Interviewer: The binder covers a mostly helical, strongly acidic patch of its target, the damage-inducible protein YebG from Gammaproteobacteria. The target and the starting nanobody are these, each numbered sequentially along its chain.
Target: MAVTALYFSDRDGQDMALKNPDKMLFTTKAEADARDKMLELSEEIMVFLQRRVDNLPDELAEQCALAIAEERDLFQKALKKPELLNEDAE
Starting nanobody: EVQLVESGGGLVQAGGSLRLSCAASGRDLSIFLMGWFRQAPGKERTFVARITGSSGSTYYADSVKGRFTISRDNAKNTVYLQMNSLKPEDTAIYYCAAANFGLGLLKYQYWGQGTQVTVSS

This is the structural model for those sequences.
């Protein structure tokens, strides 16, 4: 008999993870931890942006924060090589 | 799955101070973006302040900046709103709320019942 564990970030919560399995349920703890840390970072980026960009609506601030946080490694590399952010990659 | 209960509202003279509390049960507040909102009679609910779960970074509406302070006490699972230099236009029902992130639709999913603040001139 085999048992499979599924993992989710507490920041998403069980109900949301079950409703959005493609994005919020993972077969490894490492993937769930990575999403949890991405959400933690996005929360801080949202507040950072709103403090510095006048008239930035909440929805746009969150969308921008998520887009940046989801690409954390790319943004880190881009500090040395900015053209990486916009390379033609599909 | 989380319940939020506000307290600390009341009647205060203009220039006075009040401290609101938002106690949570069911889930740890440290994983949520927490906020305070208010609704004046006949008006729509508006944003007052928010605090991040991770580091406690804060953001305020222009109308309250410098007068209000949002804070949290994770040991008590409680968020606070310290309101100083109160004005009659601060009169409203104040709501505590917790937001889920993750779908690009900032959504405060959990709300308290509200606590009335009345500032007399």
């Amino acid at each position: 008999m085999a048992v499979t564990a599924l993992y989710f970030s507490d920041r998403d919560g069980q109900d949301m993870a079950l409703k959005n399995p493609d994005k919020m349920l993972f077969t490894t703890k490492a993937e769930a931890d990575a999403r949890d840390k991405m959400l933690e970072l996005s929360e801080e980026i949202m507040v950072f942006l709103q403090r510095r960009v006048d008239n930035l609506p909440d929805e746009l601030a969150e969308q921008c924060a998520l887009a940046i946080a989801e690409e954390r490694d790319l943004f880190q590399k881009a500090l040395k090589k900015p053209e990486l952010l916009n390379e033609d990659a599909e | 799955e989380v319940q939020l209960v506000e307290s600390g509202g009341g009647l205060v003279q203009a220039g006075g101070s009040l401290r609101l509390s938002c106690a949570a049960s069911g889930r740890d507040l440290s994983i949520f973006l927490m906020g305070w909102f208010r609704q004046a009679p006949g008006k729509e609910r508006t944003f007052v302040a928010r605090i991040t779960g991770s580091s406690g970074s804060t953001y305020y509406a222009d109308s309250v900046k410098g007068r209000f302070t949002i804070s949290r006490d994770n040991a008590k699972n409680t968020v606070y709103l310290q309101m100083n230099s109160l004005k009659p236009e601060d009169t409203a029902i104040y709501y505590c709320a917790a937001a889920n992130f993750g779908l690009g639709l900032l959504k405060y999913q959990y709300w308290g019942q509200g606590t009335q603040v009345t500032v007399s001139s």
What does the patch offer, and how does the nanobody sit on it?

Designer: Acids with oily side chains between them. Target Glu43, Glu44, Asp58 and Glu62 lie on helices near Met16, Met24, Met46 and Val47, while Asp10 and Arg11 sit in a loop. In the binder's CDR1, Arg27 and Ile31 reach that loop and Leu33 meets Glu43. In CDR2, Arg50 pairs with Asp58, Thr52 to Ser57 run along the glutamates, and Tyr59 rests against Gln50 and Arg51. In CDR3, Phe101, Leu103 and Leu106 cover the methionines. All of this is computed: a structure prediction model supplies the poses, and its interface score, not a laboratory assay, settles every label.

Interviewer: Take Y59S/G102K, one substitution in CDR2 and one in CDR3. How does the mutant fare?

Designer: It is predicted to bind far more weakly, so the starting design stays the baseline. There, binder Tyr59 lies against target Gln50 and Arg51, and the backbone of Gly102 hydrogen-bonds to Arg35 and Glu62. For the mutant the model finds no dependable placement, so no new contacts can be read. Serine is probably too small to replace the aromatic ring, but the two changes can't be separated.

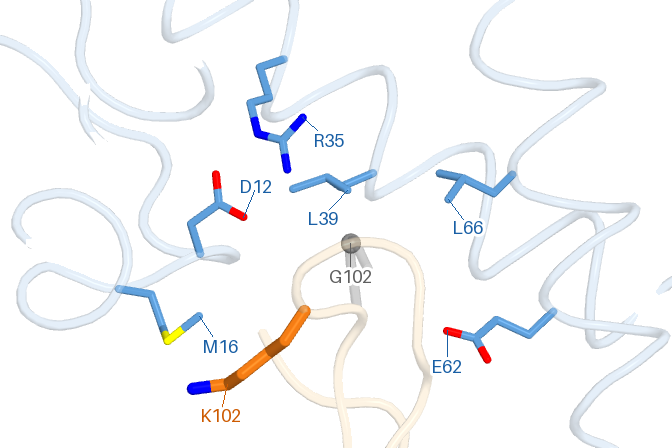
Close-up of G102K, with the old side chain in gray, the new one in orange, and target residues including Arg35, Leu39 and Glu62 in blue. In every panel, a dashed line is a polar contact in that particular model; some don't hold up in repeat predictions, and the text doesn't count them.

Interviewer: What about L33R/L105H, in CDR1 and CDR3?

Designer: By the score it is neither superior nor inferior, and the baseline is unchanged. Arg33 still rests on target Glu43, as Leu33 does, and adds salt bridges to Glu43 and Glu62. His105 only grazes Glu62, losing the backbone hydrogen bond made by Leu105. Elsewhere, binder Arg27 lets go of Asp10 and Gly53 of Glu43, while Phe101 gains contact with Arg11 and Leu39. Positive charge suits this acidic surface, but the losses may cancel the gain.

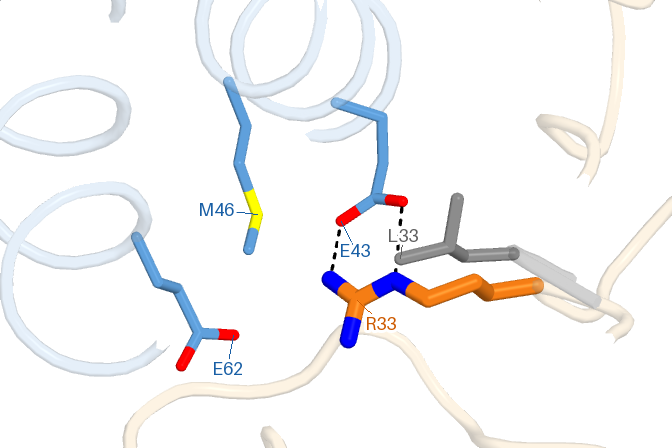
Close-up of L33R beside target Glu43, Met46 and Glu62.

Interviewer: Next, T52I/G53D, neighbors in CDR2.

Designer: This mutant is far less likely to bind, by the model, and is dropped. In the baseline, Thr52 touches target Glu43, Glu44 and Val47 and hydrogen-bonds to Glu44, while the backbone of Gly53 bonds to Glu43. With both residues changed, no trustworthy pose emerges. One likely problem is that aspartate brings negative charge up to two glutamates, though T52I may share the blame.

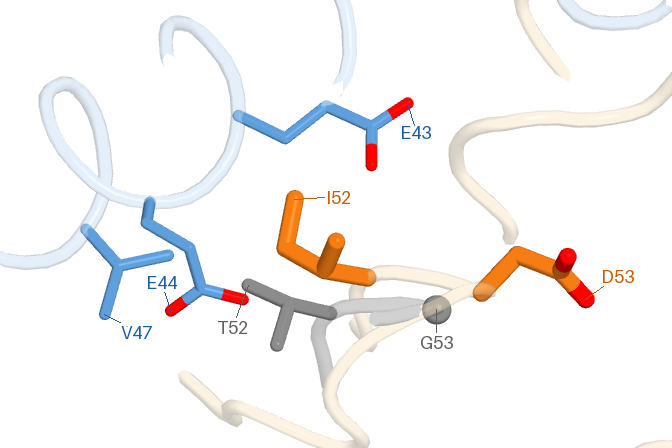
Close-up of T52I and G53D with target Glu43, Glu44 and Val47.

Interviewer: And I31K/S54A, in CDR1 and CDR2?

Designer: Predicted binding stays level, so the baseline stands. Lys31 keeps the contact with target Asp10 but loses Ile31's backbone hydrogen bond to Arg11, and now sits near that like-charged residue. Ala54 still touches Glu40 without Ser54's hydrogen bond to Glu44. Binder Leu103 also loses Met16. Lysine's attraction to Asp10 may balance its repulsion from Arg11.

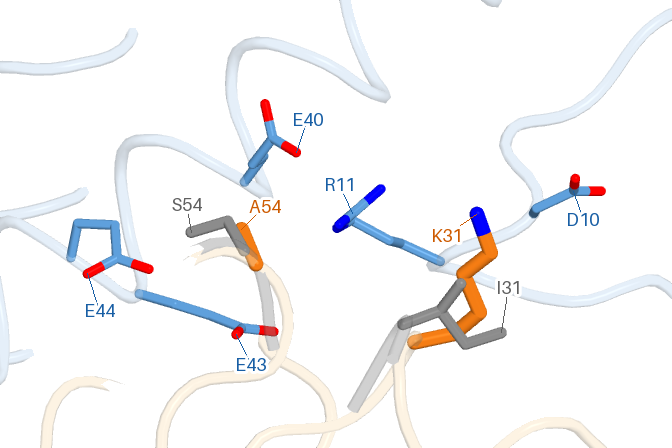
Close-up of I31K and S54A near target Asp10, Arg11, Glu40 and Glu44.

Interviewer: Position 31 again, now with CDR3: I31G/G104R.

Designer: Far inferior by the score, and not carried forward. The baseline has Ile31 against target Asp10, with a backbone bond to Arg11, and a backbone bond from Gly104 to Gln63. The mutant gives no reliable pose to compare. Glycine has no side chain to cover Asp10, which may contribute, but the part played by G104R is unknown.

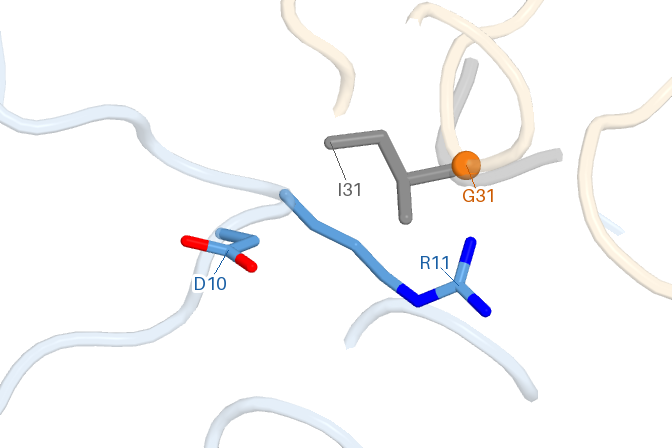
Close-up of I31G beside target Asp10 and Arg11.

Interviewer: How does G56Q/F101H do, in CDR2 and CDR3?

Designer: The model sees no real change, and the baseline holds. Gly56 merely brushes target Glu44, and Gln56 has no lasting contact. Phe101 covers Ser42, Glu43, Met46 and Glu62, whereas His101 touches only Leu39 and Glu43. Binder Ser57 also loses its hydrogen bond to Glu44, and Leu106 its contacts with Glu62. The contacts don't explain why so much loss carries no visible cost.

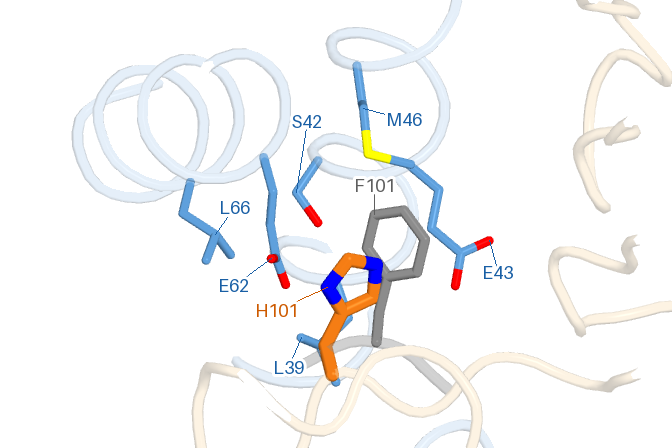
Close-up of F101H with target Leu39, Glu43, Met46 and Glu62 among the residues drawn.

Interviewer: Then I31Y/Y59F, in CDR1 and CDR2.

Designer: This one is predicted to bind more tightly, and it becomes the new baseline. Tyr31 stays against target Asp10, adds contact with Arg11 and hydrogen-bonds to Asp10, in exchange for Ile31's backbone bond to Arg11. Phe59 covers Gln50 and Arg51 just as Tyr59 does. The larger, partly polar side chain at 31 may help, though the pair is not split.

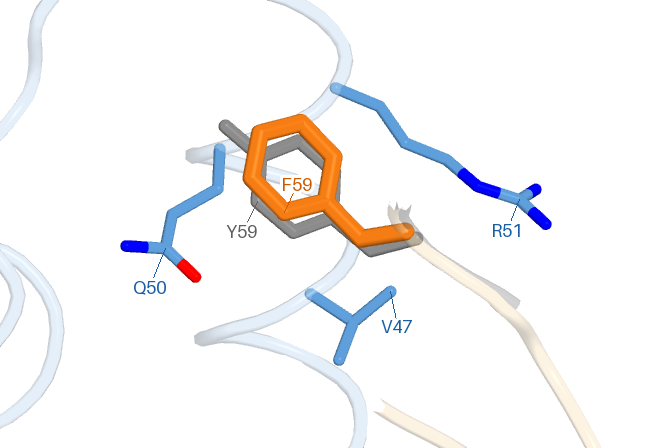
Close-up of Y59F against target Val47, Gln50 and Arg51.

Interviewer: On that baseline, what does the triple S30R/T52A/F59E do?

Designer: It is predicted to bind far more weakly, so the baseline stays. Arg30 only skims target Arg11, as Ser30 does. Ala52 keeps Glu43 but loses Glu44, Val47 and the hydrogen bond to Glu44. Glu59 keeps Gln50 but not Arg51. Binder Tyr31 also loses its bond to Asp10, and new contacts from Leu33, Ser54 and Gly102 don't make up the difference. Alanine lacks threonine's hydroxyl, a plausible part of the loss, but three changes arrive together.

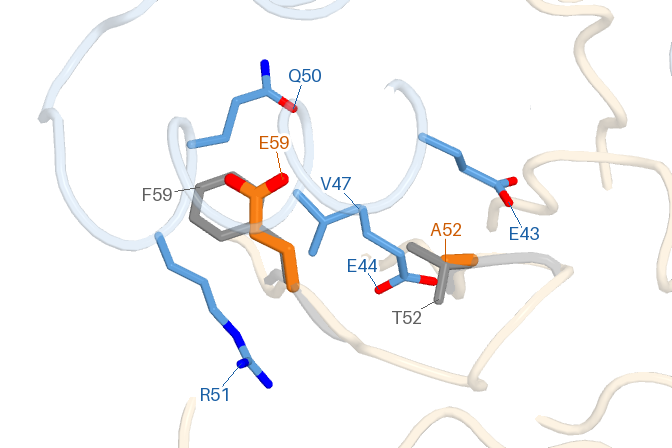
Close-up of T52A and F59E with target Glu43, Glu44, Val47, Gln50 and Arg51.

Interviewer: R27H/R50I replaces two arginines, in CDR1 and CDR2. What follows?

Designer: A mutant far less likely to bind, by the model; the baseline is kept. Arg27 hydrogen-bonds to the backbone of target Asp10 and Arg11, while His27 just brushes Gly13. Arg50 has a salt bridge with Asp58, a hydrogen bond to Gln50 and contact with Val47; Ile50 has only faint contacts with Met46, Val47 and Gln50. Uncharged isoleucine cannot pair with Asp58, which probably matters, though R27H may count too.

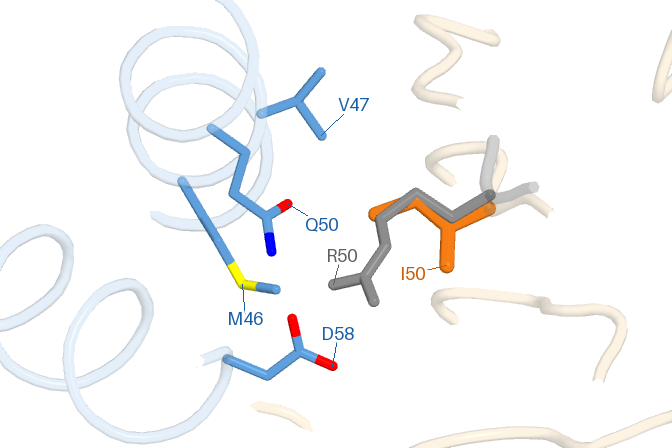
Close-up of R50I near target Met46, Val47, Gln50 and Asp58.

Interviewer: Now S55K/F101N, in CDR2 and CDR3.

Designer: On a par with the baseline by the score, so nothing moves. Lys55 keeps the backbone bond to target Glu44 and lies against it, but loses Ser55's side-chain hydrogen bond. Asn101 touches only Glu62, where Phe101 also covers Ser42, Glu43, Met46 and Leu66. Binder Leu33 gains contacts with Glu43 and Met46, and Leu106 with Asp58, which may offset the loss.

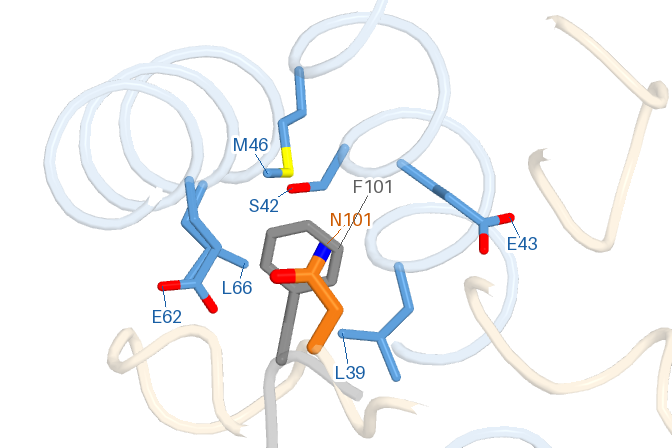
Close-up of F101N with target Ser42, Glu43, Met46, Glu62 and Leu66 among the residues drawn.

Interviewer: Another triple: R27T/S57Y/F59E.

Designer: Far inferior by the score, and set aside. Thr27 loses Arg27's bonds to the backbone of target Asp10 and Arg11. Tyr57 trades Ser57's hydrogen bond to Glu44 for contact with Val47 and Arg51. Glu59 holds nothing steadily, where Phe59 covers Gln50 and Arg51. Binder Tyr31 and Thr58 lose hydrogen bonds as well. Glutamate lacks the aromatic surface of Phe59, a likely factor, but the three substitutions can't be ranked.

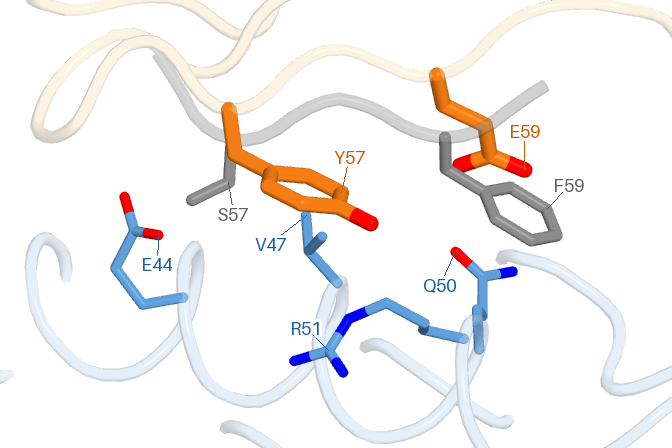
Close-up of S57Y and F59E beside target Glu44, Val47, Gln50 and Arg51.

Interviewer: Y31L/F59Y revisits both positions of the current baseline. Does it matter?

Designer: Not noticeably: predicted binding is about equal, and the baseline remains. Leu31 still covers target Asp10 and Arg11, without Tyr31's hydrogen bond to Asp10. Tyr59 covers Gln50 and Arg51 as Phe59 does. Both rings are aromatic, which fits the even result at that end.

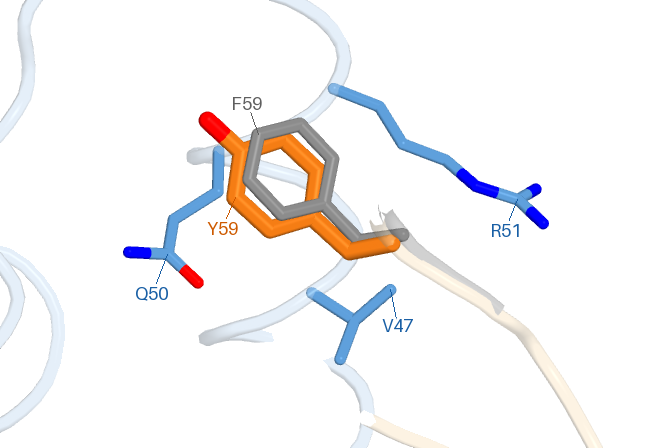
Close-up of F59Y with target Val47, Gln50 and Arg51.

Interviewer: In CDR3, L103I/G104D?

Designer: No clear difference, by the model, so the baseline stays. Ile103 rests on target Asn20 and Lys23 instead of Leu103's Met16 and Met24. Asp104, like Gly104, only skims Glu62 and Leu66. Binder Ser54 swaps its hydrogen bond from Glu44 to Glu40, and Asn100 gains one to the backbone of Arg11. Leucine and isoleucine are similar in size and oiliness, which fits the level outcome.

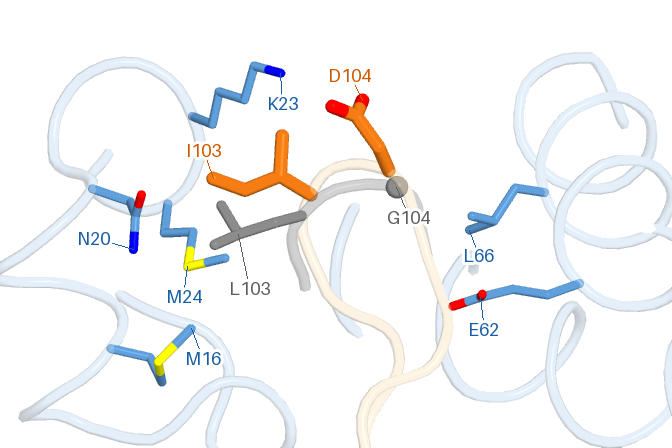
Close-up of L103I and G104D near target Met16, Asn20, Lys23, Met24 and Glu62.

Interviewer: Y31L returns in Y31L/L106A/K107G, with two neighbors from CDR3.

Designer: This mutant is superior by the score and becomes the baseline. Leu31 again covers target Asp10 and Arg11 without the hydrogen bond. Ala106 only grazes Glu62, giving up Leu106's contact with Met46 and backbone bond to Glu62. Gly107 makes a backbone bond to Glu62, where Lys107 has no steady contact. Binder Leu33 also gains a backbone bond to Glu43. The new bond at 107 may stand in for the one lost at 106, but no single change can claim the gain.

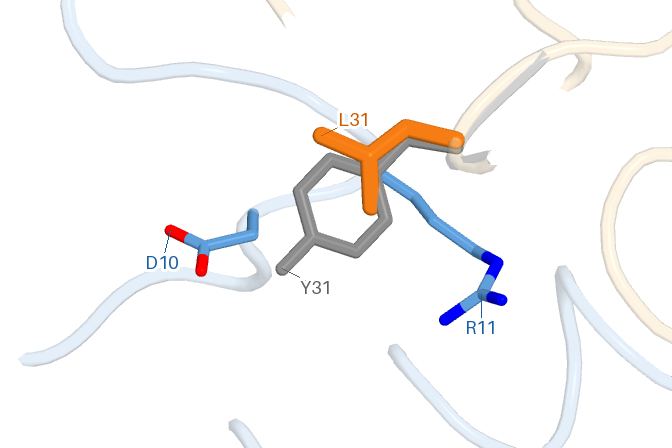
Close-up of Y31L against target Asp10 and Arg11.

Interviewer: From there, S54G/L103F, in CDR2 and CDR3?

Designer: Predicted binding is essentially unchanged, and the baseline stands. Gly54 has only slight contact with target Glu40, Glu43 and Glu44, losing Ser54's hydrogen bond to Glu44. Phe103, though larger than Leu103, merely skims Asn20, Lys23 and Met24. The contacts alone would suggest a loss, and they don't explain its absence.

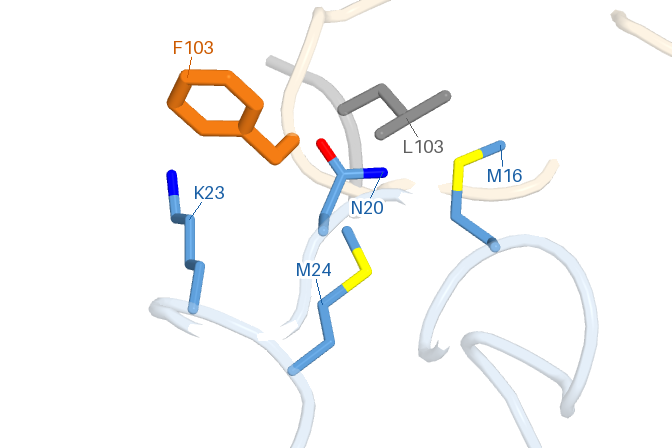
Close-up of L103F with target Met16, Asn20, Lys23 and Met24.

Interviewer: L33I/G107E pairs CDR1 with CDR3. What is the verdict?

Designer: It is predicted to bind more weakly, so it is not kept. Ile33 still rests on target Glu43 but lacks Leu33's backbone bond to it. Glu107 loses Gly107's backbone bond to Glu62 and finds no steady partner. Binder Arg27 also loses its bond to Arg11, and Arg50 its contact with Val47. A negative side chain near Glu62 is probably unwelcome, though L33I is not cleared.

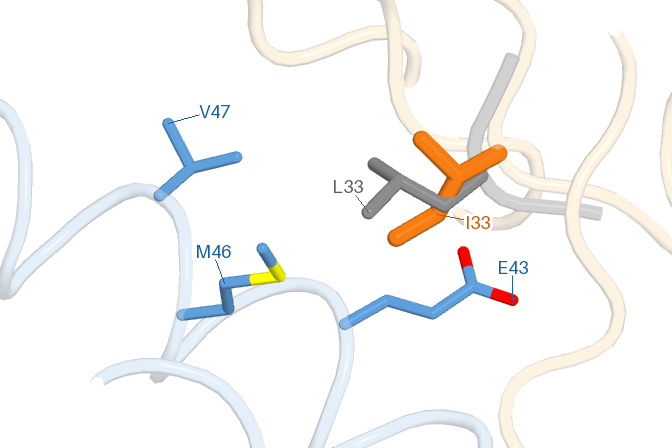
Close-up of L33I beside target Glu43, Met46 and Val47.

Interviewer: And L31H/R50Y, in CDR1 and CDR2?

Designer: Less likely to bind, by the model, and the baseline holds. His31 covers target Asp10 and Arg11 as Leu31 does. Tyr50 touches Met46 and Val47 and keeps the hydrogen bond to Gln50, but the salt bridge with Asp58 is gone. Binder Ser54 gains contacts with Glu43 and Glu44, while Arg27 and Thr52 lose some of theirs. The missing positive charge at 50 is the likeliest reason.

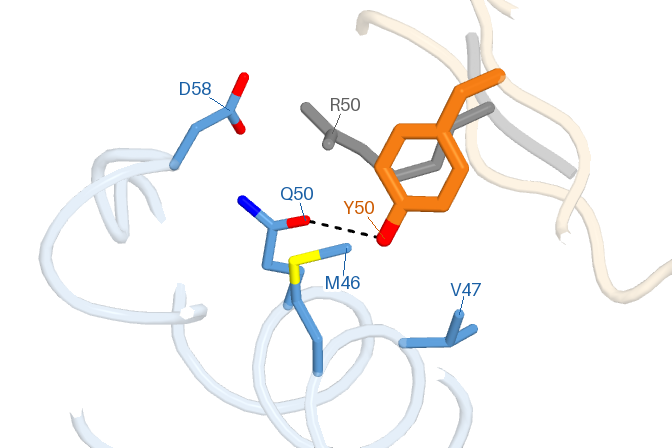
Close-up of R50Y with target Met46, Val47, Gln50 and Asp58.

Interviewer: Next, L103A/G107L, both in CDR3.

Designer: This mutant is predicted to bind more tightly and replaces the baseline. Ala103 only grazes target Met16, Asn20, Lys23 and Met24, less than Leu103 offers. Leu107 gives up Gly107's backbone bond but covers Met46 and Glu62. The backbone of binder Gly102 gains bonds to Lys23 and Glu62. An oily side chain at 107 suits Met46, a plausible source of the gain, though L103A comes with it.

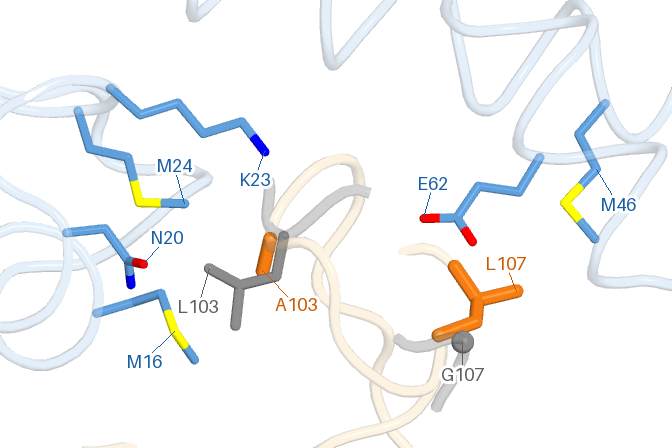
Close-up of L103A and G107L near target Met16, Lys23, Met24, Met46 and Glu62.

Interviewer: Then L33D/Y110P, in CDR1 and CDR3?

Designer: It is far inferior by the score, and the baseline is retained. Asp33 still lies against target Glu43, and Pro110 loses Tyr110's light touch on Met16. Binder Arg27, Arg50 and Gly102 each lose a contact too. Aspartate facing Glu43 sets like charges together, a probable cause, but Y110P is not ruled out.

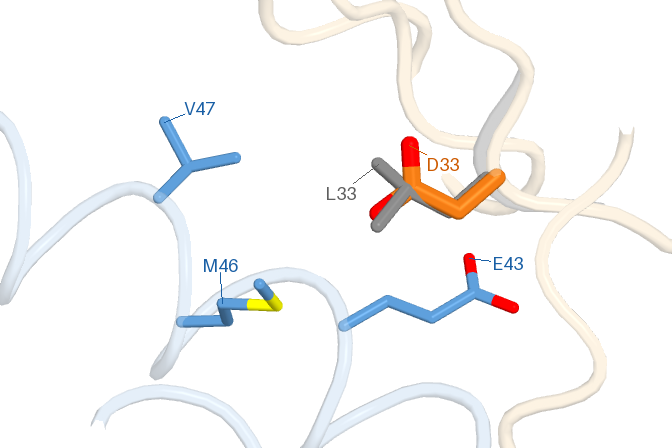
Close-up of L33D with target Glu43, Met46 and Val47.

Interviewer: Which design stands at the end?

Designer: The L103A/G107L mutant, predicted to bind far more tightly than the starting design. It differs from the start by I31L, Y59F, L103A, L106A and K107L.
Final design: EVQLVESGGGLVQAGGSLRLSCAASGRDLSLFLMGWFRQAPGKERTFVARITGSSGSTFYADSVKGRFTISRDNAKNTVYLQMNSLKPEDTAIYYCAAANFGAGLALYQYWGQGTQVTVSS

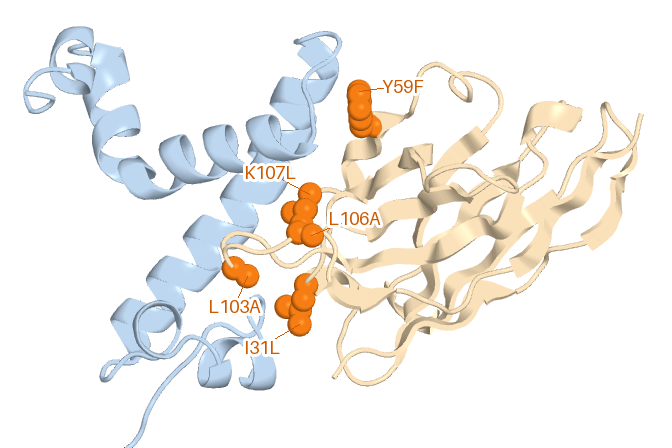
The whole final complex, target in pale blue and binder in pale orange, with the side chains that differ from the start as orange spheres.

Interviewer: So what does this target want from a binder?

Designer: The predictions favor positive charge at 50, where Arg50 pairs with target Asp58; both replacements sit in weaker mutants. Arg27, bonded to the loop at Asp10 and Arg11, looks worth keeping for the same reason. Position 59 favors an aromatic, Phe or Tyr, over Gln50 and Arg51, since serine and glutamate appear only in far weaker mutants. Position 31 favors a side chain that covers Asp10 and Arg11: leucine and tyrosine do well, lysine holds level, and glycine looks poor. Thr52 seems best left alone beside Glu43 and Glu44. At 107, an oily leucine against Met46 looks best.

Positions 54, 101 and 103 are forgiving: every change tried there leaves the prediction level or, for L103A, comes with a gain. What to avoid is new negative charge facing the glutamates, as in G53D, L33D and G107E. Nearly all these lessons come from substitutions made together, so each is a lead to test alone, and whether any of these designs binds is unknown.